Student: How does an antibody grip a surface where greasy and aromatic side chains lie among charged ones? My target is a helix-turn-helix transcriptional regulator from Gammaproteobacteria.

Target sequence: MVHISFSRNFKSANGISFNTWLINARLNQSLELLESTNLAVTEVSEKAGFSSEQIYRKHFVQKYGIAPKAWKKMFKSKSTR

Starting antibody Fv: VH: QVQLVQSGAEVKKPGSSVKVSCKASGGTFSEYAISWVRQAPGQGLEWMGGIILKYDVTNYAQKFQGRVTITADESTSTAYMELSSLRSEDTAVYYCARGLESGQPWAFGYWGRGTLVTVSS VL: DIQMTQSPSTLSASVGDRVTITCRASEGIRFFLAWYQQKPGKAPKLLIYKASSLESGVPSRFSGSRSGTEFTLTISSLQPDDFATYYCQQNLPVPLTFGGGTKVEIK

Tutor: It has to cover nonpolar patches without stranding charges away from water. The structures here are models, and every effect on binding comes from a calculation rather than a measurement. Numbering runs sequentially along each chain. Antibody residues carry VH or VL, and the rest are the target's.

Student: VH Gly103, in CDR-H3, only grazes Met74. Is glycine 103 to aspartate predicted to gain affinity?

Tutor: No, predicted affinity is about unchanged. The aspartate brushes Ile66, Ala70 and Met74, while VH Thr58 and VH Asn59 gain hydrogen bonds to Gln62. Those nonpolar neighbors offer a carboxylate no partner, which may explain the lack of benefit. The starting sequence remains the working design.

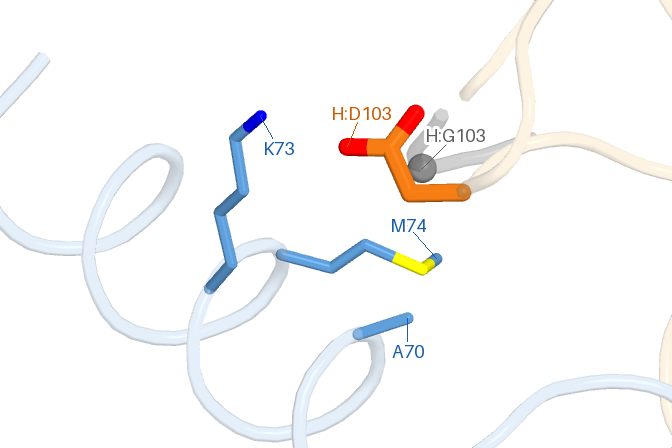
VH glycine 103 to aspartate near Ala70, Lys73 and Met74, with the old binder laid onto the new pose, the old side chain gray, the new one orange and target residues blue. Only one of the repeated predictions is pictured each time, with dashes for its possible hydrogen bonds; the text goes by what most predictions agree on, which may be fewer bonds.

Student: VL Tyr49, in the framework, lightly touches Arg81. Is tyrosine 49 to serine good or bad for predicted binding?

Tutor: Neither. Serine makes no lasting target contact, and VH Asn59 picks up a hydrogen bond to Gln62. The ring's glancing touch probably contributes little. The edit is not carried forward.

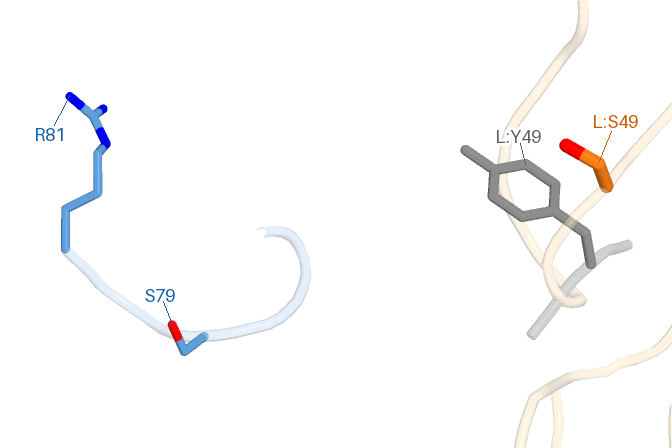
VL tyrosine 49 to serine, with Ser79 and Arg81.

Student: VH Ser102, in CDR-H3, skims Ser79. What's the computed binding outcome of serine 102 to valine?

Tutor: An improvement. Valine rests against Met74, and the pose shifts. VH Ile52 and VH Tyr55 also reach Met74, and VH Val57 moves from Val61 to Ile66, while VH Trp106 loses its packing against Gly65 and VL Phe31 leaves Phe75. Gathering nonpolar groups around the methionine likely outweighs those losses. This becomes the working design.

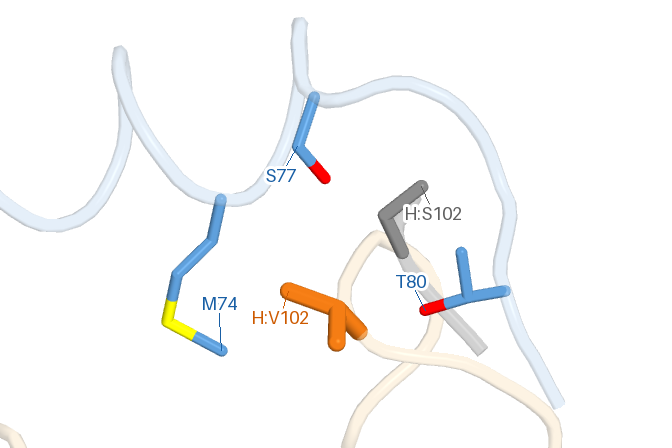
VH serine 102 to valine, with Met74, Ser77 and Thr80, the old binder laid onto the new pose.

Student: VH Gly103 now brushes Met74, Phe75 and Ser77. Is the target expected to be bound less tightly after glycine 103 to proline?

Tutor: Yes, less tightly in the model, although proline settles against Phe75. The contacts don't explain the drop. Aspartate was tolerated in the earlier pose, so proline's constrained backbone may be the trouble. Glycine stays.

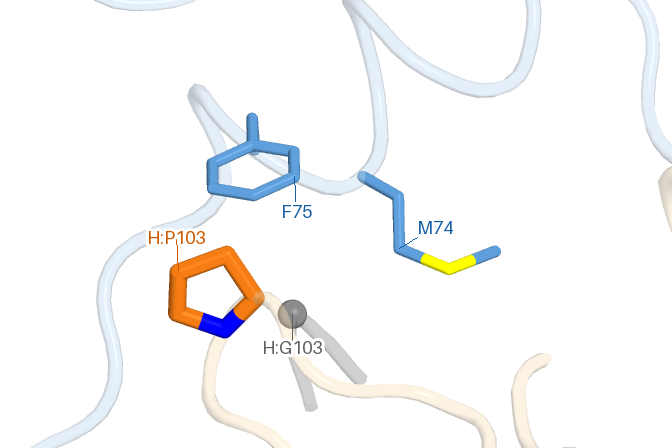
VH glycine 103 to proline, with Met74 and Phe75.

Student: VL Arg30, in CDR-L1, lies against Leu31 and forms a salt bridge with Glu35. Does arginine 30 to tyrosine raise predicted affinity?

Tutor: No, it lowers it sharply. The variant has no reliable pose, so its contacts are unknown. Losing the positive charge beside Glu35 is a plausible cause, and a rigid ring may also fit poorly. Arginine stays.

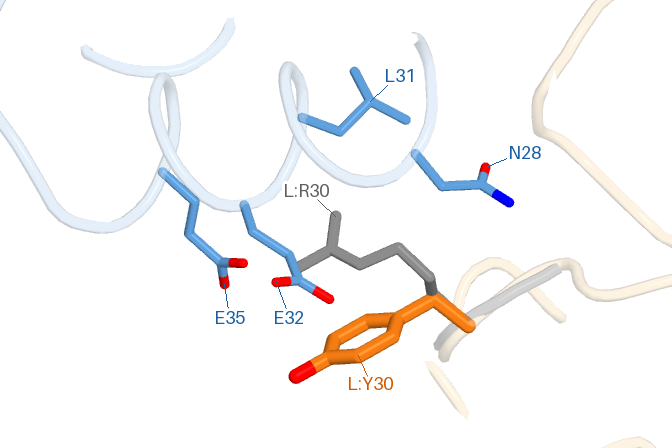
VL arginine 30 to tyrosine, with Asn28, Leu31, Glu32 and Glu35, the variant laid onto the earlier design's pose.

Student: VH Tyr55, in CDR-H2, covers Ala70 and Met74. Good or bad for modelled binding: tyrosine 55 to isoleucine?

Tutor: Very bad, and the model cannot place this variant with confidence. Isoleucine is hydrophobic, but short and branched close to the backbone, so it may fail to span the helix surface as the ring does. The edit is dropped.

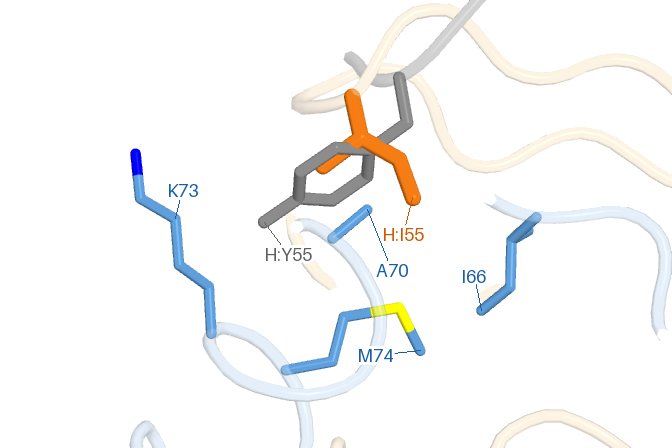
VH tyrosine 55 to isoleucine, with Ile66, Ala70, Lys73 and Met74.

Student: With that same ring over Ala70 and Met74, what's the predicted outcome of VH tyrosine 55 to leucine?

Tutor: A large reduction, again without a trustworthy pose. Leucine branches farther out, so isoleucine's branching alone is an unlikely explanation. Both variants lack tyrosine's flat face, reach and hydroxyl, and they can't tell us which matters most. Tyrosine stays.

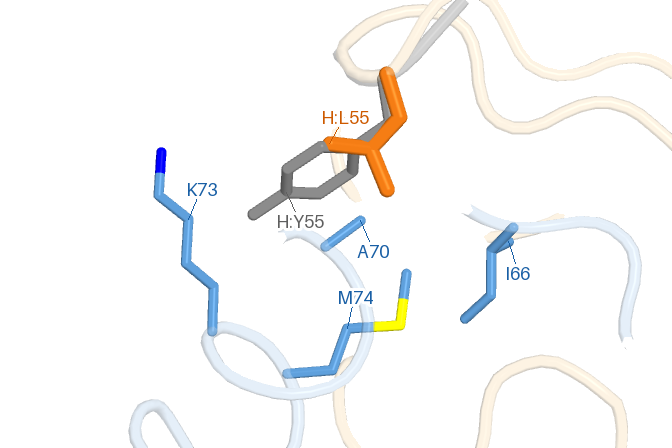
VH tyrosine 55 to leucine, with Ile66, Ala70, Lys73 and Met74.

Student: VH Leu100, in CDR-H3, leans on Arg81. Does the model bind the target less tightly after leucine 100 to glycine?

Tutor: Yes, predicted binding is much weaker. Glycine makes no persistent contact, the hydrogen bond from VH Glu101 to Ser79 disappears, and so does the salt bridge from VL Glu55 to Arg81. Leucine probably supports the arginine's hydrocarbon stem and steadies the polar pairs nearby, whereas glycine may loosen the loop. Leucine is retained.

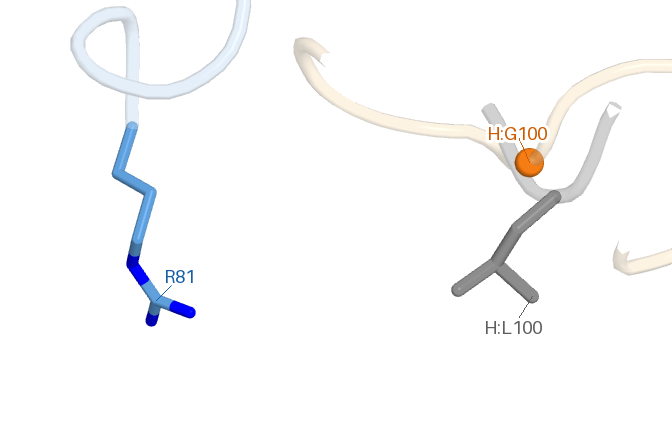
VH leucine 100 to glycine, with Arg81.

Student: VH Asn59, in CDR-H2, sits against Gly65. Is asparagine 59 to histidine a computed gain in affinity?

Tutor: No, computed affinity falls steeply, and the pose is too uncertain to read. Gly65 has no side chain, so its neighbor comes right up to the target's backbone. A small amide may fit where an imidazole ring cannot. Asparagine stays.

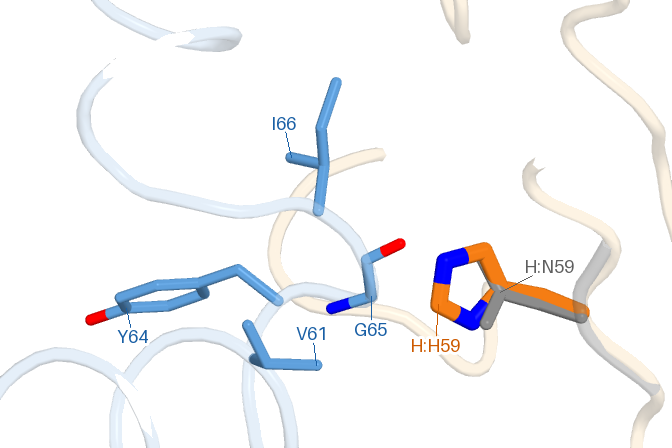
VH asparagine 59 to histidine, with Val61, Tyr64, Gly65 and Ile66, the variant laid onto the earlier design's pose.

Student: Back to VL Arg30, which touches Leu31 and pairs with Glu35. Is arginine 30 to valine predicted to be good or bad for binding?

Tutor: Bad, though less so than tyrosine. Valine contacts Leu31 and Glu32, and VL Phe32 reaches Phe75, but the salt bridge is gone. Both replacements remove the charge, suggesting that packing alone doesn't satisfy this acidic spot. The working design keeps arginine.

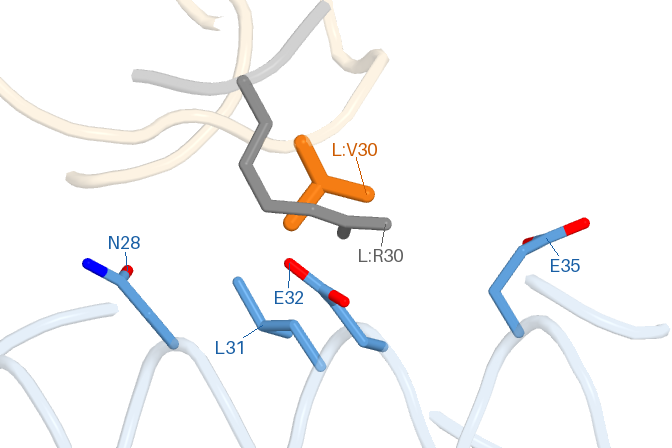
VL arginine 30 to valine, with Asn28, Leu31, Glu32 and Glu35.

Student: VL Pro93, in CDR-L3, rests on Lys63 and Tyr64. What binding outcome is expected from proline 93 to valine?

Tutor: A large predicted improvement. Valine touches the same residues, so its own contacts don't explain it. Elsewhere, VH Trp106 meets Ile66, VL Phe32 meets Phe75 and VL Arg30 gains a salt bridge to Glu32, while VL Val94 stops packing against Tyr64 and Gly65. Freeing the backbone from proline's ring may let the loops seat better. This variant is the new working design.

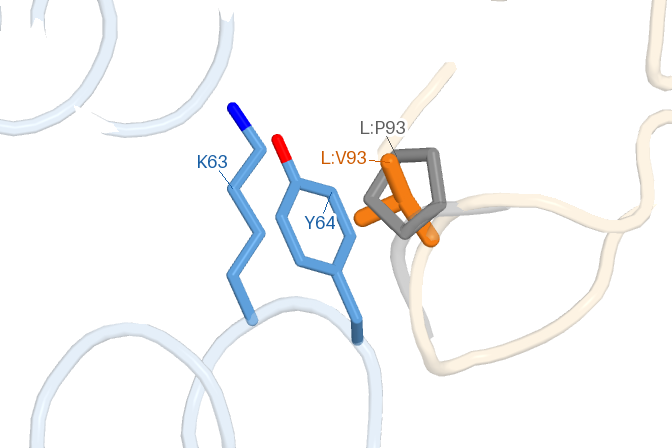
VL proline 93 to valine, with Lys63 and Tyr64.

Student: VH Val102 now contacts Met74 and Ser79. Is a looser grip predicted after valine 102 to aspartate?

Tutor: Yes, looser. Aspartate finds no stable contact. VH Ile52 also loses Met74, VH Pro105 loses Phe75, and the salt bridge from VH Glu101 to Arg81 breaks. Valine outdoes both serine and aspartate, which suggests that this position needs nonpolar surface facing the methionine. Valine stays.

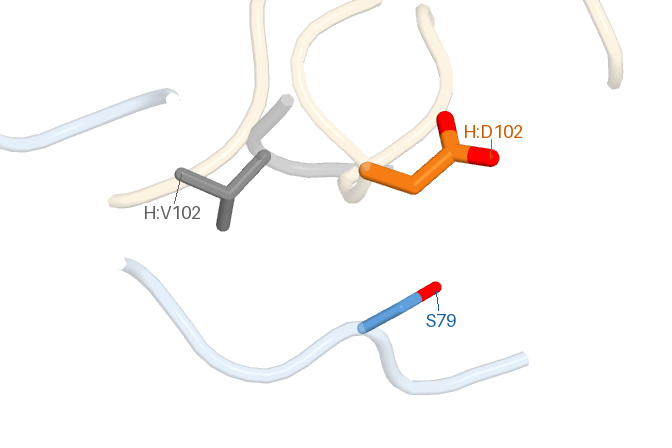
VH valine 102 to aspartate, with Ser79, the old binder laid onto the new pose.

Student: Next door, VH Glu101 has that salt bridge with Arg81. Does glutamate 101 to histidine improve modelled affinity?

Tutor: No, it reduces it. Histidine makes no sustained contact, VH Leu100 leaves Arg81, and VH Ile52 and VH Val102 come off Met74. A mostly neutral ring cannot replace the negative charge, which may also help position the loop for its packing. Glutamate stays.

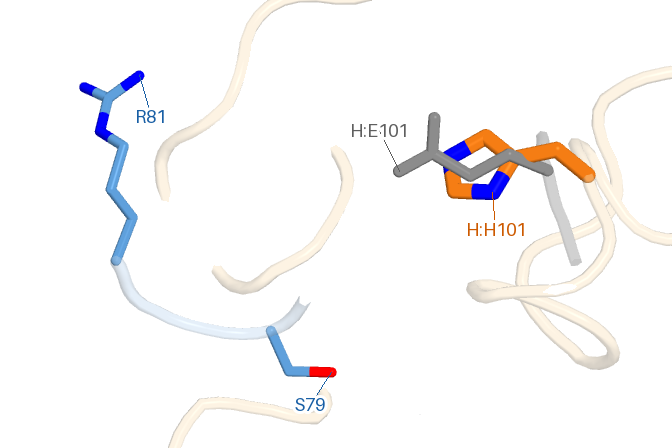
VH glutamate 101 to histidine, with Ser79 and Arg81.

Student: VH Tyr110, at the end of CDR-H3, just grazes Arg81. Good or bad for computed binding: tyrosine 110 to glutamine?

Tutor: Bad. Glutamine has no steady hold on the target, VH Leu100 and VH Glu101 lose Arg81, and VH Val102 loses Met74. Unlike VL Tyr49, this ring seems to matter beyond its light touch, perhaps by bracing CDR-H3. The edit is set aside.

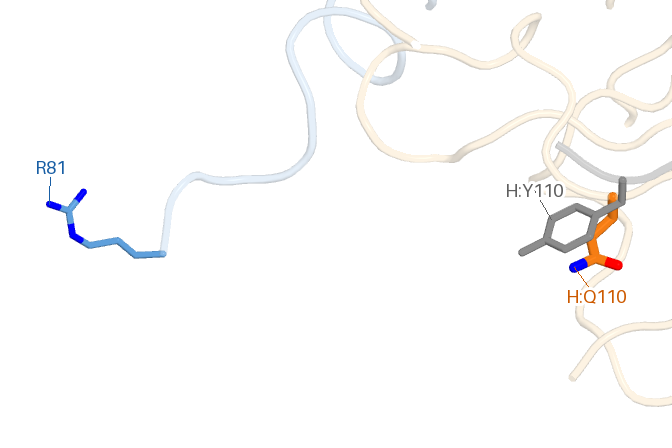
VH tyrosine 110 to glutamine, with Arg81.

Student: VL Phe31, in CDR-L1, makes faint contact with Glu35. What's the predicted effect on binding of phenylalanine 31 to tyrosine?

Tutor: An improvement. Tyrosine lies against Glu35 and hydrogen-bonds to it. The edit keeps the ring and adds only a hydroxyl, so giving the carboxylate a donor is the likely benefit. It joins the working design.

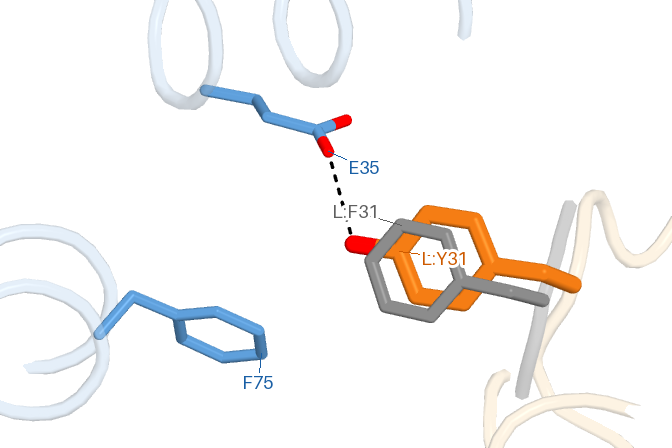
VL phenylalanine 31 to tyrosine, with Glu35 and Phe75.

Student: VL Leu92, in CDR-L3, nestles among Leu31, Tyr64 and Trp71. Will modelled binding be less tight after leucine 92 to phenylalanine?

Tutor: Yes, far less tight. Phenylalanine keeps the same neighbors, but VH Ile52 loses Met74, and VH Tyr55 loses Lys73 and Met74. The larger ring may overfill the pocket and lever CDR-H2 away. Leucine stays.

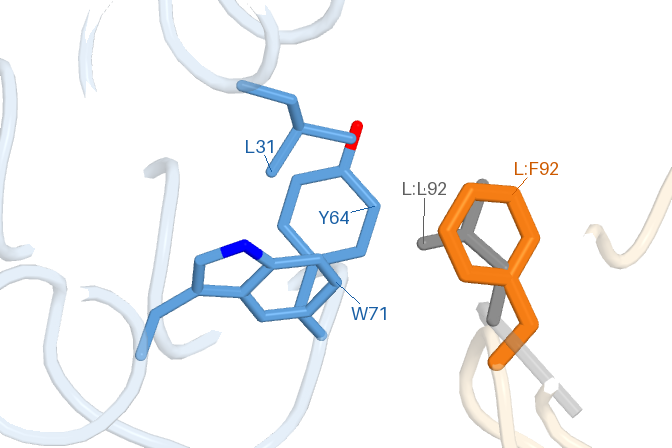
VL leucine 92 to phenylalanine, with Leu31, Tyr64 and Trp71.

Student: VH Pro105, in CDR-H3, presses on Met74. Is proline 105 to tyrosine expected to increase affinity?

Tutor: No, predicted affinity drops greatly. Tyrosine lands on Ile66 and Ala70, and the pose shifts. VH Val57 gains Val61, VH Trp106 gains Gly65 and VL Phe32 gains Met74. However, VH Ile52 leaves Met74, VH Tyr55 leaves Lys73, and VH Tyr32 loses its hydrogen bond to Thr80. The bulky ring probably disrupts the close fit around the methionine. Proline stays.

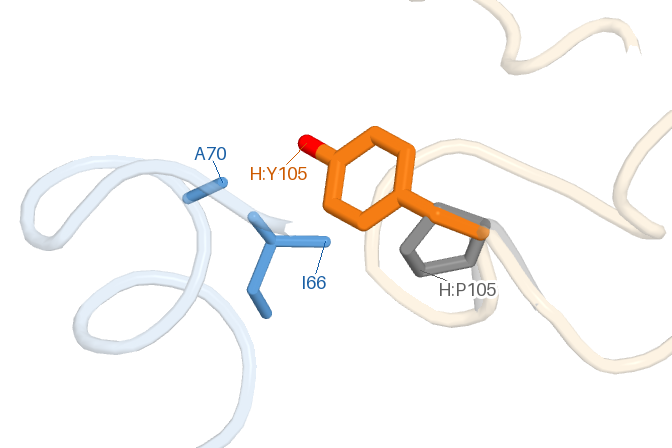
VH proline 105 to tyrosine, with Ile66 and Ala70, the old binder laid onto the new pose.

Student: Which design comes out best overall?

Tutor: The one combining VH serine 102 to valine, VL proline 93 to valine and VL phenylalanine 31 to tyrosine. It is predicted to bind far better than the start, with a confidently modelled interface.

Final sequence: VH: QVQLVQSGAEVKKPGSSVKVSCKASGGTFSEYAISWVRQAPGQGLEWMGGIILKYDVTNYAQKFQGRVTITADESTSTAYMELSSLRSEDTAVYYCARGLEVGQPWAFGYWGRGTLVTVSS VL: DIQMTQSPSTLSASVGDRVTITCRASEGIRYFLAWYQQKPGKAPKLLIYKASSLESGVPSRFSGSRSGTEFTLTISSLQPDDFATYYCQQNLVVPLTFGGGTKVEIK

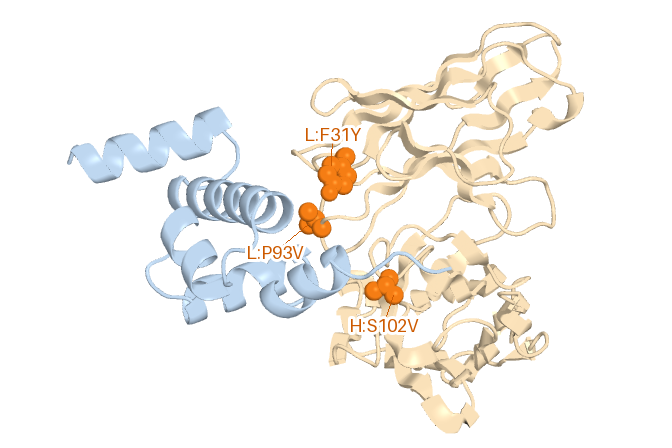
The whole final complex, with the target pale blue, the binder pale orange and side chains that differ from the start as orange spheres.

Student: So what does this target want from a binder?

Tutor: The predictions favor a snug nonpolar center. Met74 is surrounded by VH Ile52, VH Tyr55, VH Val102 and VH Pro105, while VH Trp106 covers Ile66 and VL Phe32 covers Trp71 and Phe75. They favor leucine at VL 92 for the pocket of Leu31, Tyr64 and Trp71, valine over proline at VL 93, and a small amide at VH 59 against Gly65.

Around that center, they favor matched polar partners. Glu35 suits the positive charge of VL Arg30 and the hydroxyl of VL Tyr31. Arg81 suits the carboxylates of VH Glu101 and VL Glu55, with VH Leu100 alongside and VH Tyr110 apparently in support.

They argue against larger rings at VH 59, VH 105 and VL 92, aliphatic replacements for VH Tyr55, aspartate at VH 102, proline at VH 103, and removing the charges that face Glu35 and Arg81.